The target was a DUF2787 domain-containing protein from Gammaproteobacteria.

Target sequence: MSLRLCRRSFNFRDPKYTADDGGYHPVEIRLEKDGEYWRFCYITDFCYVGSGYCAELAKDLDFDFDAGVFQNLFGTYPIEQGIEMYQIWEQNFVYYVMIAKVFDISFSVEE

Starting antibody Fv, with heavy (HC) and light (LC) chains each numbered sequentially: VH: QVQLVQSGAEVKKPGSSVKVSCKASGGTDKLYFIHWVRQAPGQGLEWMGIIMPIIWLIYYNQRFKGRVTITADESTSTAYMELSSLRSEDTAVYYCARVPVYRGDSAAFPVWGQGTLVTVSS VL: DIVMTQTPLSLSVTPGQPASISCRSSQSLLGSNGKNKLHWYLQKPGQSPQLLIYEGSNRASGVPDRFSGSGSGTDFTLKISRVEAEDVGVYYCMQELQLPLTFGQGTKLEIK

Co-folded model of the target and the binder:
């Protein structure tokens, strides 16, 4: 008997965020249902890199819970070493989503 | 309009746990927050934590971290708050409140549950 | 944590007379969008709290115009121009600037 897994991907987007004007970084979160609970697969924060017309979105911070790694601009680390950064990031993100409500939120369900 | 109906009153012994439910009816939004707030008899309101059920985003008041667990079941439109290692000072009415997710500064708890009295006594 | 201090803690008012309740925060509640993240609730006897005023001065839907809110930053006031019997209960201010959300101690309003 195989387990039936349900995944959700969320995109948090500030429509005012541009390379020129700044704004709140886009975030992608993936969840997977495990029994009665949901667990995070990864959380990725993006920012524009480059300037002017050549600017493109790239990963800024990546917390990969499935692989057990944390990645930033300086390298890739075991996720346990990213705990302090995650706590700081999480406080800001929770504020932006729940209090300031700066994001348009979209999601999709995957199997 | 959305209405929140909470589980009934409970009497508990010290050291046990209680799980309070909060069922939404009439709501069609999938993007919302549920807050939990308690009120000891004759005292003020104390914020316990928040969940955004669809993404399992949860934040606890530090005063309750380690003893409170907030969960949700979307299939039944029900949120839960479980408080463990109960003490007499946990005797309170426990409220849930629902806030829709909007981009911008929408700022308040427009919808509250009726409250659940939890009495902790020997 | 942002500390919210209400004064007075108890208020007894003759019907038809005005009432005023003060709420002070330990730091400015002015958000980056220029709005005060301060709300007022009324909890009538035996009921759940209900929203009266949001963002310092905006009346919630269905709230009589005898209720008004004013102030900015750290000092906020809720005024009732003519107190009626249905206004009895406990009034709370709450800040929504940062987590954890925090409430004032409450002000009990009674009819004299």
């Amino acid at each position: 008997m195989s387990l039936r897994l349900c995944r959700r991907s969320f995109n948090f987007r500030d429509p005012k965020y541009t390379a020129d004007d700044g704004g709140y970084h886009p975030v992608e979160i993936r969840l997977e249902k495990d029994g009665e609970y949901w667990r995070f697969c990864y959380i990725t924060d993006f920012c524009y890199v480059g300037s002017g017309y050549c600017a493109e979105l790239a990963k800024d911070l990546d917390f990969d819970f499935d692989a057990g790694v944390f990645q930033n601009l300086f390298g890739t680390y075991p996720i346990e070493q990213g705990i302090e950064m995650y706590q700081i990031w999480e406080q800001n993100f929770v504020y932006y989503v729940m209090i300031a409500k700066v994001f348009d939120i979209s999601f999709s369900v995957e199997e | 309009q959305v209405q929140l109906v909470q589980s009934g009153a409970e009497v508990k012994k010290p050291g046990s746990s209680v799980k309070v439910s909060c069922k939404a009816s009439g709501g069609t939004d999938k993007l919302y927050f549920i807050h939990w707030v308690r009120q000891a008899p004759g005292q003020g309101l104390e914020w316990m934590g928040i969940i955004m059920p669809i993404i399992w985003l949860i934040y606890y008041n530090q005063r309750f971290k380690g003893r409170v667990t907030i969960t949700a079941d979307e299939s039944t439109s029900t949120a839960y708050m479980e408080l463990s290692s109960l003490r007499s000072e946990d005797t309170a009415v426990y409220y849930c409140a629902r806030v829709p997710v909007y981009r911008g500064d929408s700022a308040a708890f427009p919808v509250w549950g009726q409250g659940t009295l939890v009495t902790v006594s020997s | 944590d942002i500390v919210m201090t209400q004064t007075p803690l108890s208020l007894s008012v003759t019907p038809g007379q005005p009432a005023s309740i003060s709420c002070r925060s330990s730091q400015s509640l002015l958000g980056s969008n220029g709005k005060n993240k301060l709300h007022w609730y009324l909890q009538k006897p035996g009921q759940s709290p209900q929203l009266l005023i949001y963002e310092g001065s905006n009346r919630a839907s269905g709230v009589p115009d005898r209720f008004s809110g004013s102030g900015s930053g750290t000092d906020f006031t809720l005024k009732i121009s003519r107190v009626e019997a249905e206004d009895v209960g406990v009034y709370y201010c709450m800040q929504e600037l940062q987590l954890p959300l925090t409430f004032g101690q409450g002000t009990k309003l009674e009819i004299k």

All structures and binding outcomes described here were computed, and none was measured.

## HC Y59E

The HC Y59E variant underperformed the starting design in silico, so the start remained the reference. Y59, in CDR-H2, had rested against target V94, and with glutamate the complex could not be modelled reliably. A charged carboxylate was probably a poor substitute for an aromatic ring beside that nonpolar helix residue.

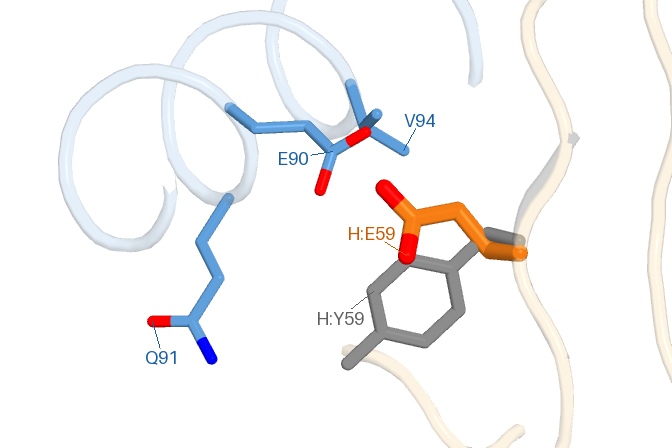
HC Y59E laid onto the reference pose near target E90, Q91 and V94, with the old side chain gray, the new one orange and target residues blue. Throughout, dashed lines are the polar contacts of just the one model drawn; the text goes by what most predictions agree on, which may be fewer bonds.

## HC L57S

Swapping in serine with HC L57S gave a far poorer predicted binder. The CDR-H2 leucine had lain across target V94, V97 and M98, a hydrophobic face of the helix, whereas the variant had no dependable placement. Serine was presumably too small and polar to cover that surface, and leucine stayed.

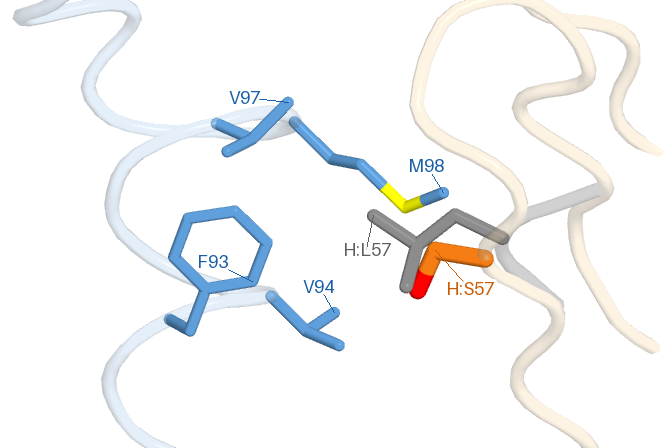
HC L57S overlaid on the reference pose, with target F93, V94, V97 and M98.

## LC L97R

LC L97R was predicted to be helpful and became part of the reference. The leucine, in CDR-L3, had only grazed target Y95 and I99. With arginine, the position formed a backbone hydrogen bond to target Y95. A largely unburied leucine had probably contributed little, and arginine may have suited the exposed site while letting the loop settle against the helix.

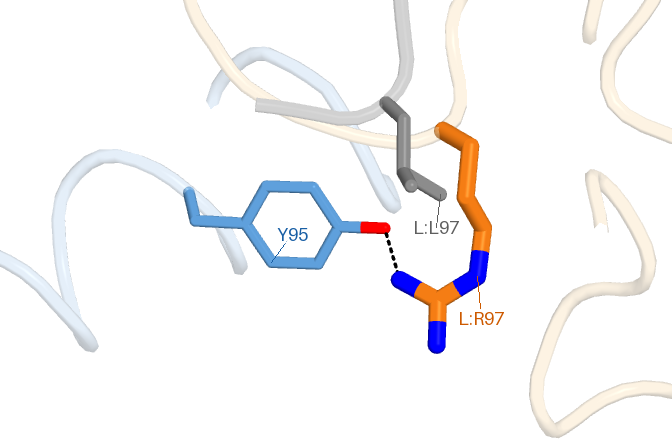
LC L97R beside target Y95.

## HC I55V

HC I55V made no appreciable difference to predicted binding and was set aside. The CDR-H2 isoleucine had touched target F10, F12 and I29, all on strands; the shorter valine held the phenylalanines but no longer reached I29. Contacts also shifted elsewhere, with HC L57, for example, trading target V94 for F40. A smaller branched hydrophobe apparently covered enough of this patch.

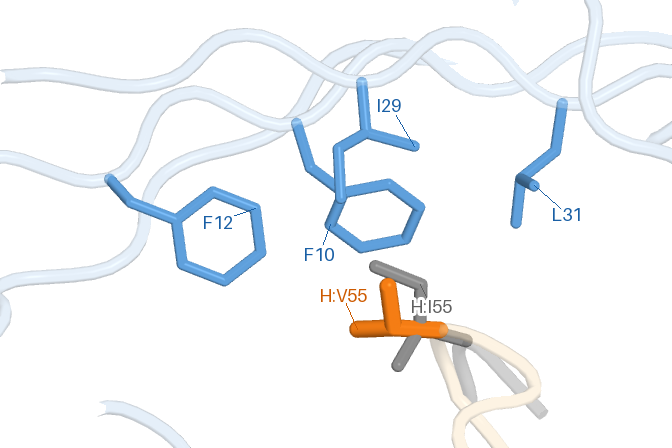
HC I55V among target F10, F12, I29 and L31.

## HC L57E

With HC L57E, the design underperformed the reference by a wide margin in silico. Leucine had nestled among target F93, V94, V97 and M98, and glutamate left the binding mode uncertain. Burying a charge there would be costly, and together with the serine result this pointed to a need for nonpolar packing at HC 57.

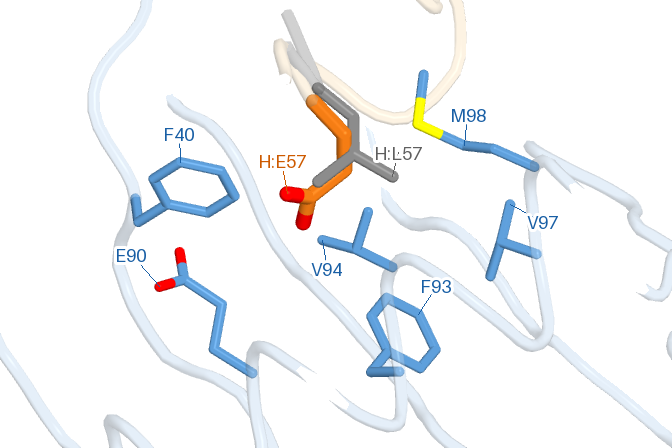
HC L57E placed on the reference pose amid target F40, E90, F93, V94, V97 and M98.

## HC R103W

The CDR-H3 swap HC R103W was predicted to be very harmful and was dropped. Arginine had lain against target P15, V102 and F103 while forming a salt bridge with target D104. No trustworthy complex emerged with tryptophan. Its rigid ring offered nonpolar surface, but could not replace the charge and probably fitted poorly where a flexible chain had run.

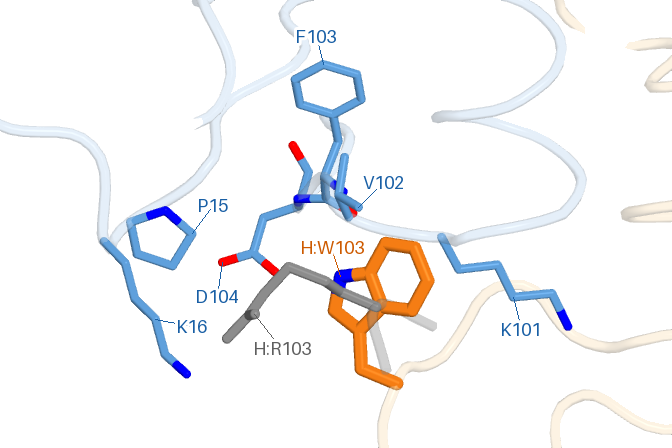
HC R103W superimposed on the reference pose, with target P15, K16 and K101 through D104.

## HC V101T

HC V101T was predicted to be harmless but brought no gain, so valine stayed. In CDR-H3, V101 had contacted target I105, while threonine only brushed target K101. Among other shifts, HC Y102 took up contact with target I105, which may have compensated for the more polar side chain.

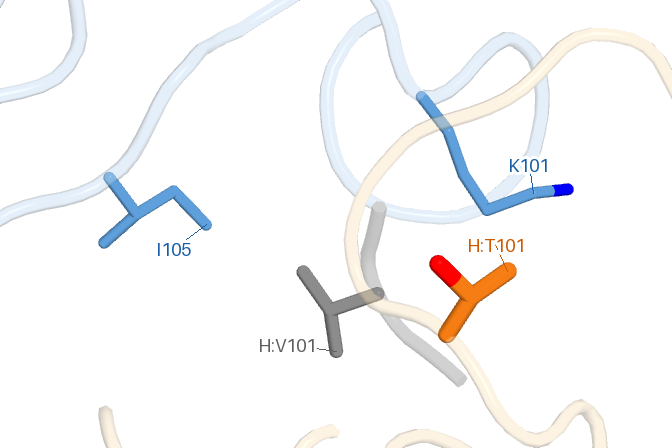
HC V101T near target K101 and I105.

## HC P100G

A poorer predicted binder resulted from HC P100G, and the reference was unchanged. The backbone of this CDR-H3 proline had hydrogen-bonded to target K101, whereas glycine made no lasting contact. Either the lost bond or the extra flexibility of glycine could have been responsible.

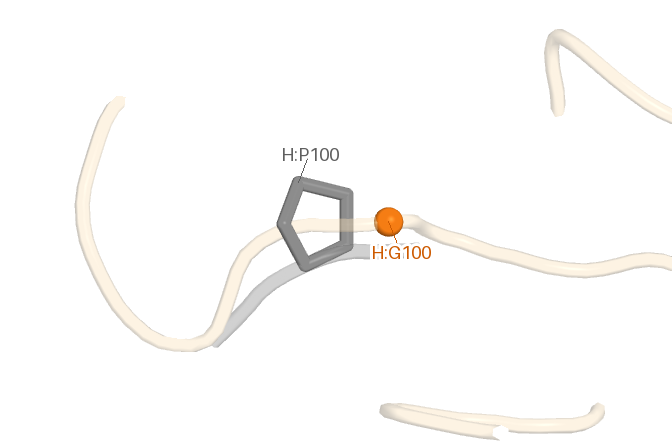
HC P100G, with no target residue close enough to be drawn.

## LC L99Y

LC L99Y severely underperformed in silico and was not kept. The CDR-L3 leucine had sat against target I99, and the tyrosine variant could not be placed with confidence. The longer, hydroxyl-tipped ring probably did not fit where the aliphatic side chains had met.

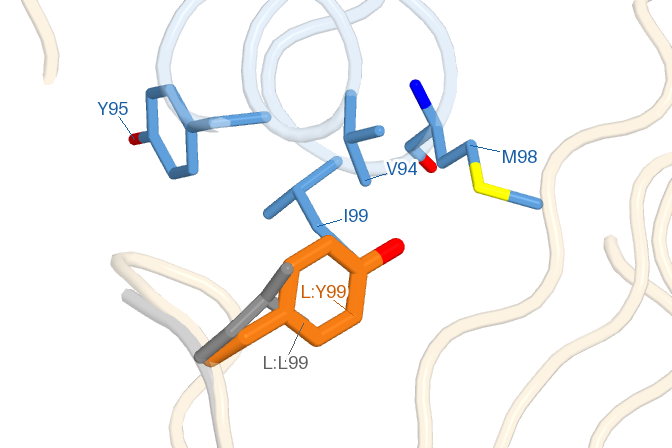
LC L99Y laid onto the reference pose beside target V94, Y95, M98 and I99.

## HC P100V

The HC P100V variant came out about level with the reference in silico, and proline was retained. Like glycine, valine lost the backbone hydrogen bond to target K101 and had no persistent contact of its own. That bond therefore seemed dispensable. The likelier problem with glycine was a looser loop, since proline and the branched valine both restrict the backbone.

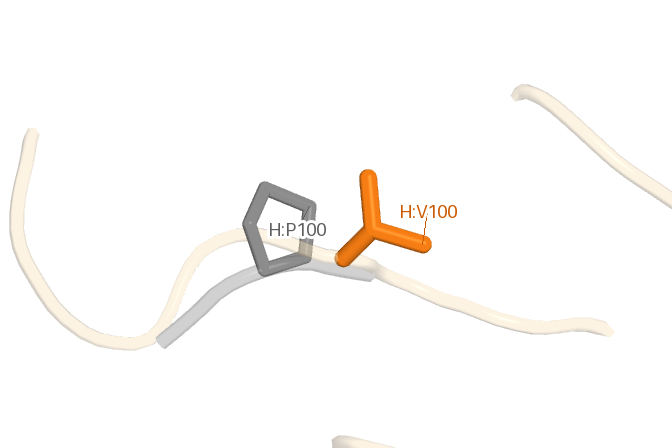
HC P100V, with no target residue within drawing range.

## HC W56V

HC W56V outperformed the reference in silico and was carried forward. The CDR-H2 tryptophan had leaned on target W38, while valine only skimmed target F40, and nearby HC I54 gained packing against target R8. Removing the bulky ring may have let the loop sit better against the strands, although the contacts alone did not establish this.

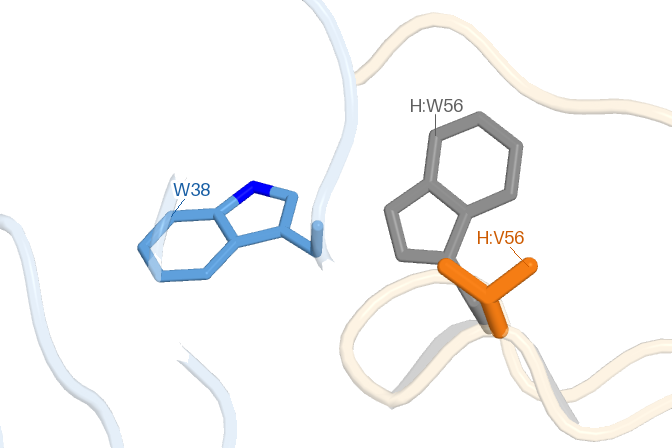
HC W56V next to target W38.

## HC I55V/Y102K

Together, HC I55V/Y102K gave a better predicted binder, and both swaps entered the reference. Valine kept the isoleucine's contacts with target F10, F12 and I29 but lost target L31. In CDR-H3, position 102 made only glancing contact with target K101, whether as tyrosine or lysine, so the contacts did not explain the gain. I55V alone had been neutral, which hinted at a role for Y102K, but that comparison preceded W56V and the lysine was never tested separately.

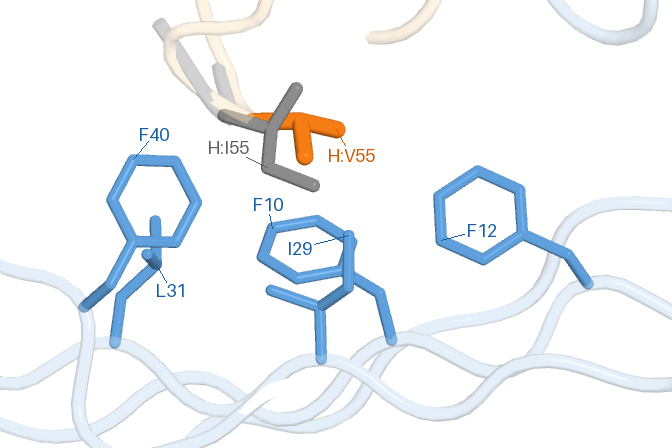
The HC I55V swap of the pair, with target F10, F12, I29, L31 and F40.

## HC V55Y/L57F

The double swap HC V55Y/L57F was predicted to be strongly harmful, and neither change was kept. Y55 retained target F10 but lost F12 and I29, while F57 retained target F93 and M98 but lost V94 and V97. Farther away, HC F33, M52 and A107 lost their contacts with target K101, I105 and I99, respectively. The larger rings may have propped CDR-H2 away from the surface, though the blame could not be divided between them.

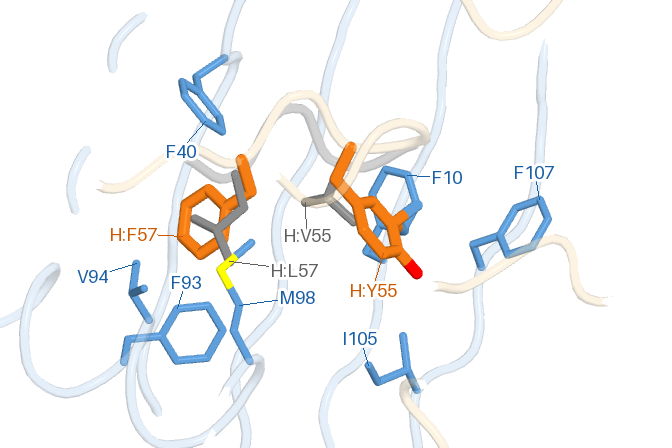
HC V55Y/L57F with target F10, F40, F93, V94, M98, I105 and F107.

## HC F109L

HC F109L outperformed in silico, and this variant became the reference. Neither phenylalanine nor leucine at this CDR-H3 position touched the target consistently, but HC L31, in CDR-H1, gained contact with target I105. The effect was presumably indirect, perhaps through repacking beneath the loops.

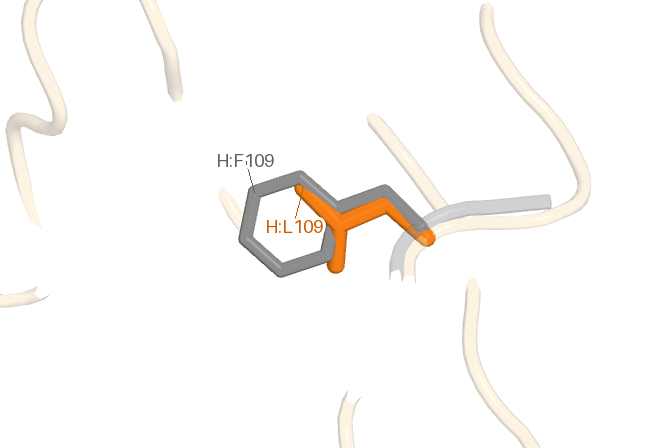
HC F109L, with no target residue near enough to show.

## HC Y59I

The HC Y59I variant was a much poorer predicted binder, so tyrosine stayed. Isoleucine kept the contact with target V94 and even added M98. Elsewhere, HC V101 gained target I105 and HC V55 lost target F12. These changes did not readily account for so large a drop. Since glutamate had also fared poorly, the position seemed to favor the shape of tyrosine over hydrophobicity alone.

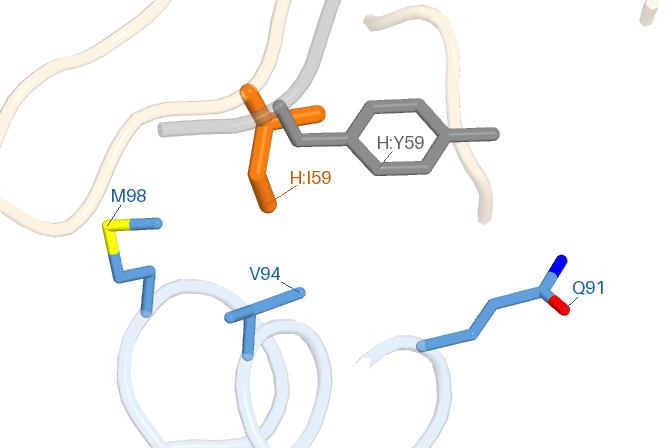
HC Y59I beside target Q91, V94 and M98.

## LC E96T

LC E96T was predicted to be neutral and was not adopted. Glutamate and threonine at this CDR-L3 position both made a backbone hydrogen bond to target Y95, suggesting that the negative charge mattered little.

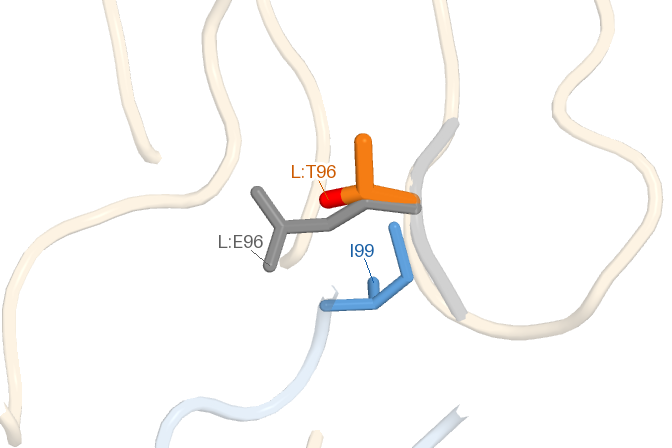
LC E96T near target I99.

## The resulting design

The best design combined HC I55V/W56V/Y102K/F109L with LC L97R. It was a far better predicted binder than the start, and its interface was modelled with confidence.

Final sequence: VH: QVQLVQSGAEVKKPGSSVKVSCKASGGTDKLYFIHWVRQAPGQGLEWMGIIMPIVVLIYYNQRFKGRVTITADESTSTAYMELSSLRSEDTAVYYCARVPVKRGDSAALPVWGQGTLVTVSS VL: DIVMTQTPLSLSVTPGQPASISCRSSQSLLGSNGKNKLHWYLQKPGQSPQLLIYEGSNRASGVPDRFSGSGSGTDFTLKISRVEAEDVGVYYCMQERQLPLTFGQGTKLEIK

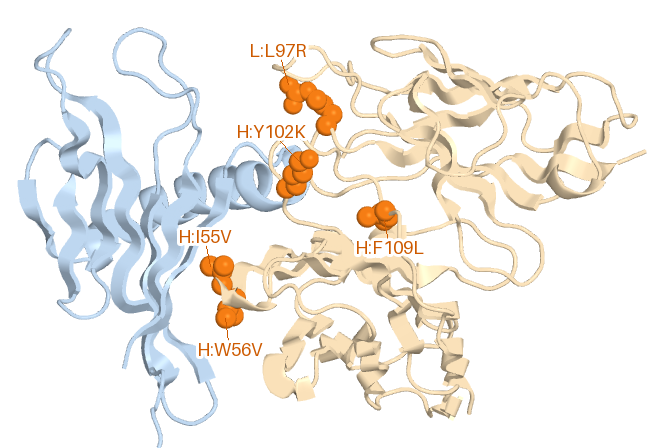
The whole final complex, with the target pale blue, the binder pale orange and the side chains that differ from the start as orange spheres.

## What the predictions favored

The predictions favored compact aliphatic side chains in CDR-H2 against the target's hydrophobic strands and helix. Valine or isoleucine suited HC 55, against target F10 and F12, and leucine suited HC 57, against target F93 and M98. Beside them, tyrosine was preferred at HC 59, over target V94, and valine did better than tryptophan at HC 56. HC F33, I50 and I54 added packing and HC E74 a salt bridge to target R8, although none of these was varied.

In CDR-H3, the favored arrangement had arginine at HC 103 paired with target D104, backbone hydrogen bonds to target K101, a restraining proline or valine at HC 100, and leucine at HC 109. Lysine at HC 102 was supported only alongside HC V55. In CDR-L3, the predictions preferred leucine at LC 99, against target Y95 and I99, and arginine at LC 97. Threonine was tolerated at LC 96 and HC 101.

The swaps to avoid, by these predictions, were serine or glutamate at HC 57, glutamate or isoleucine at HC 59, and glycine at HC 100. New aromatic bulk was strongly disfavored at HC 103, at LC 99, and at HC 55 and 57 together.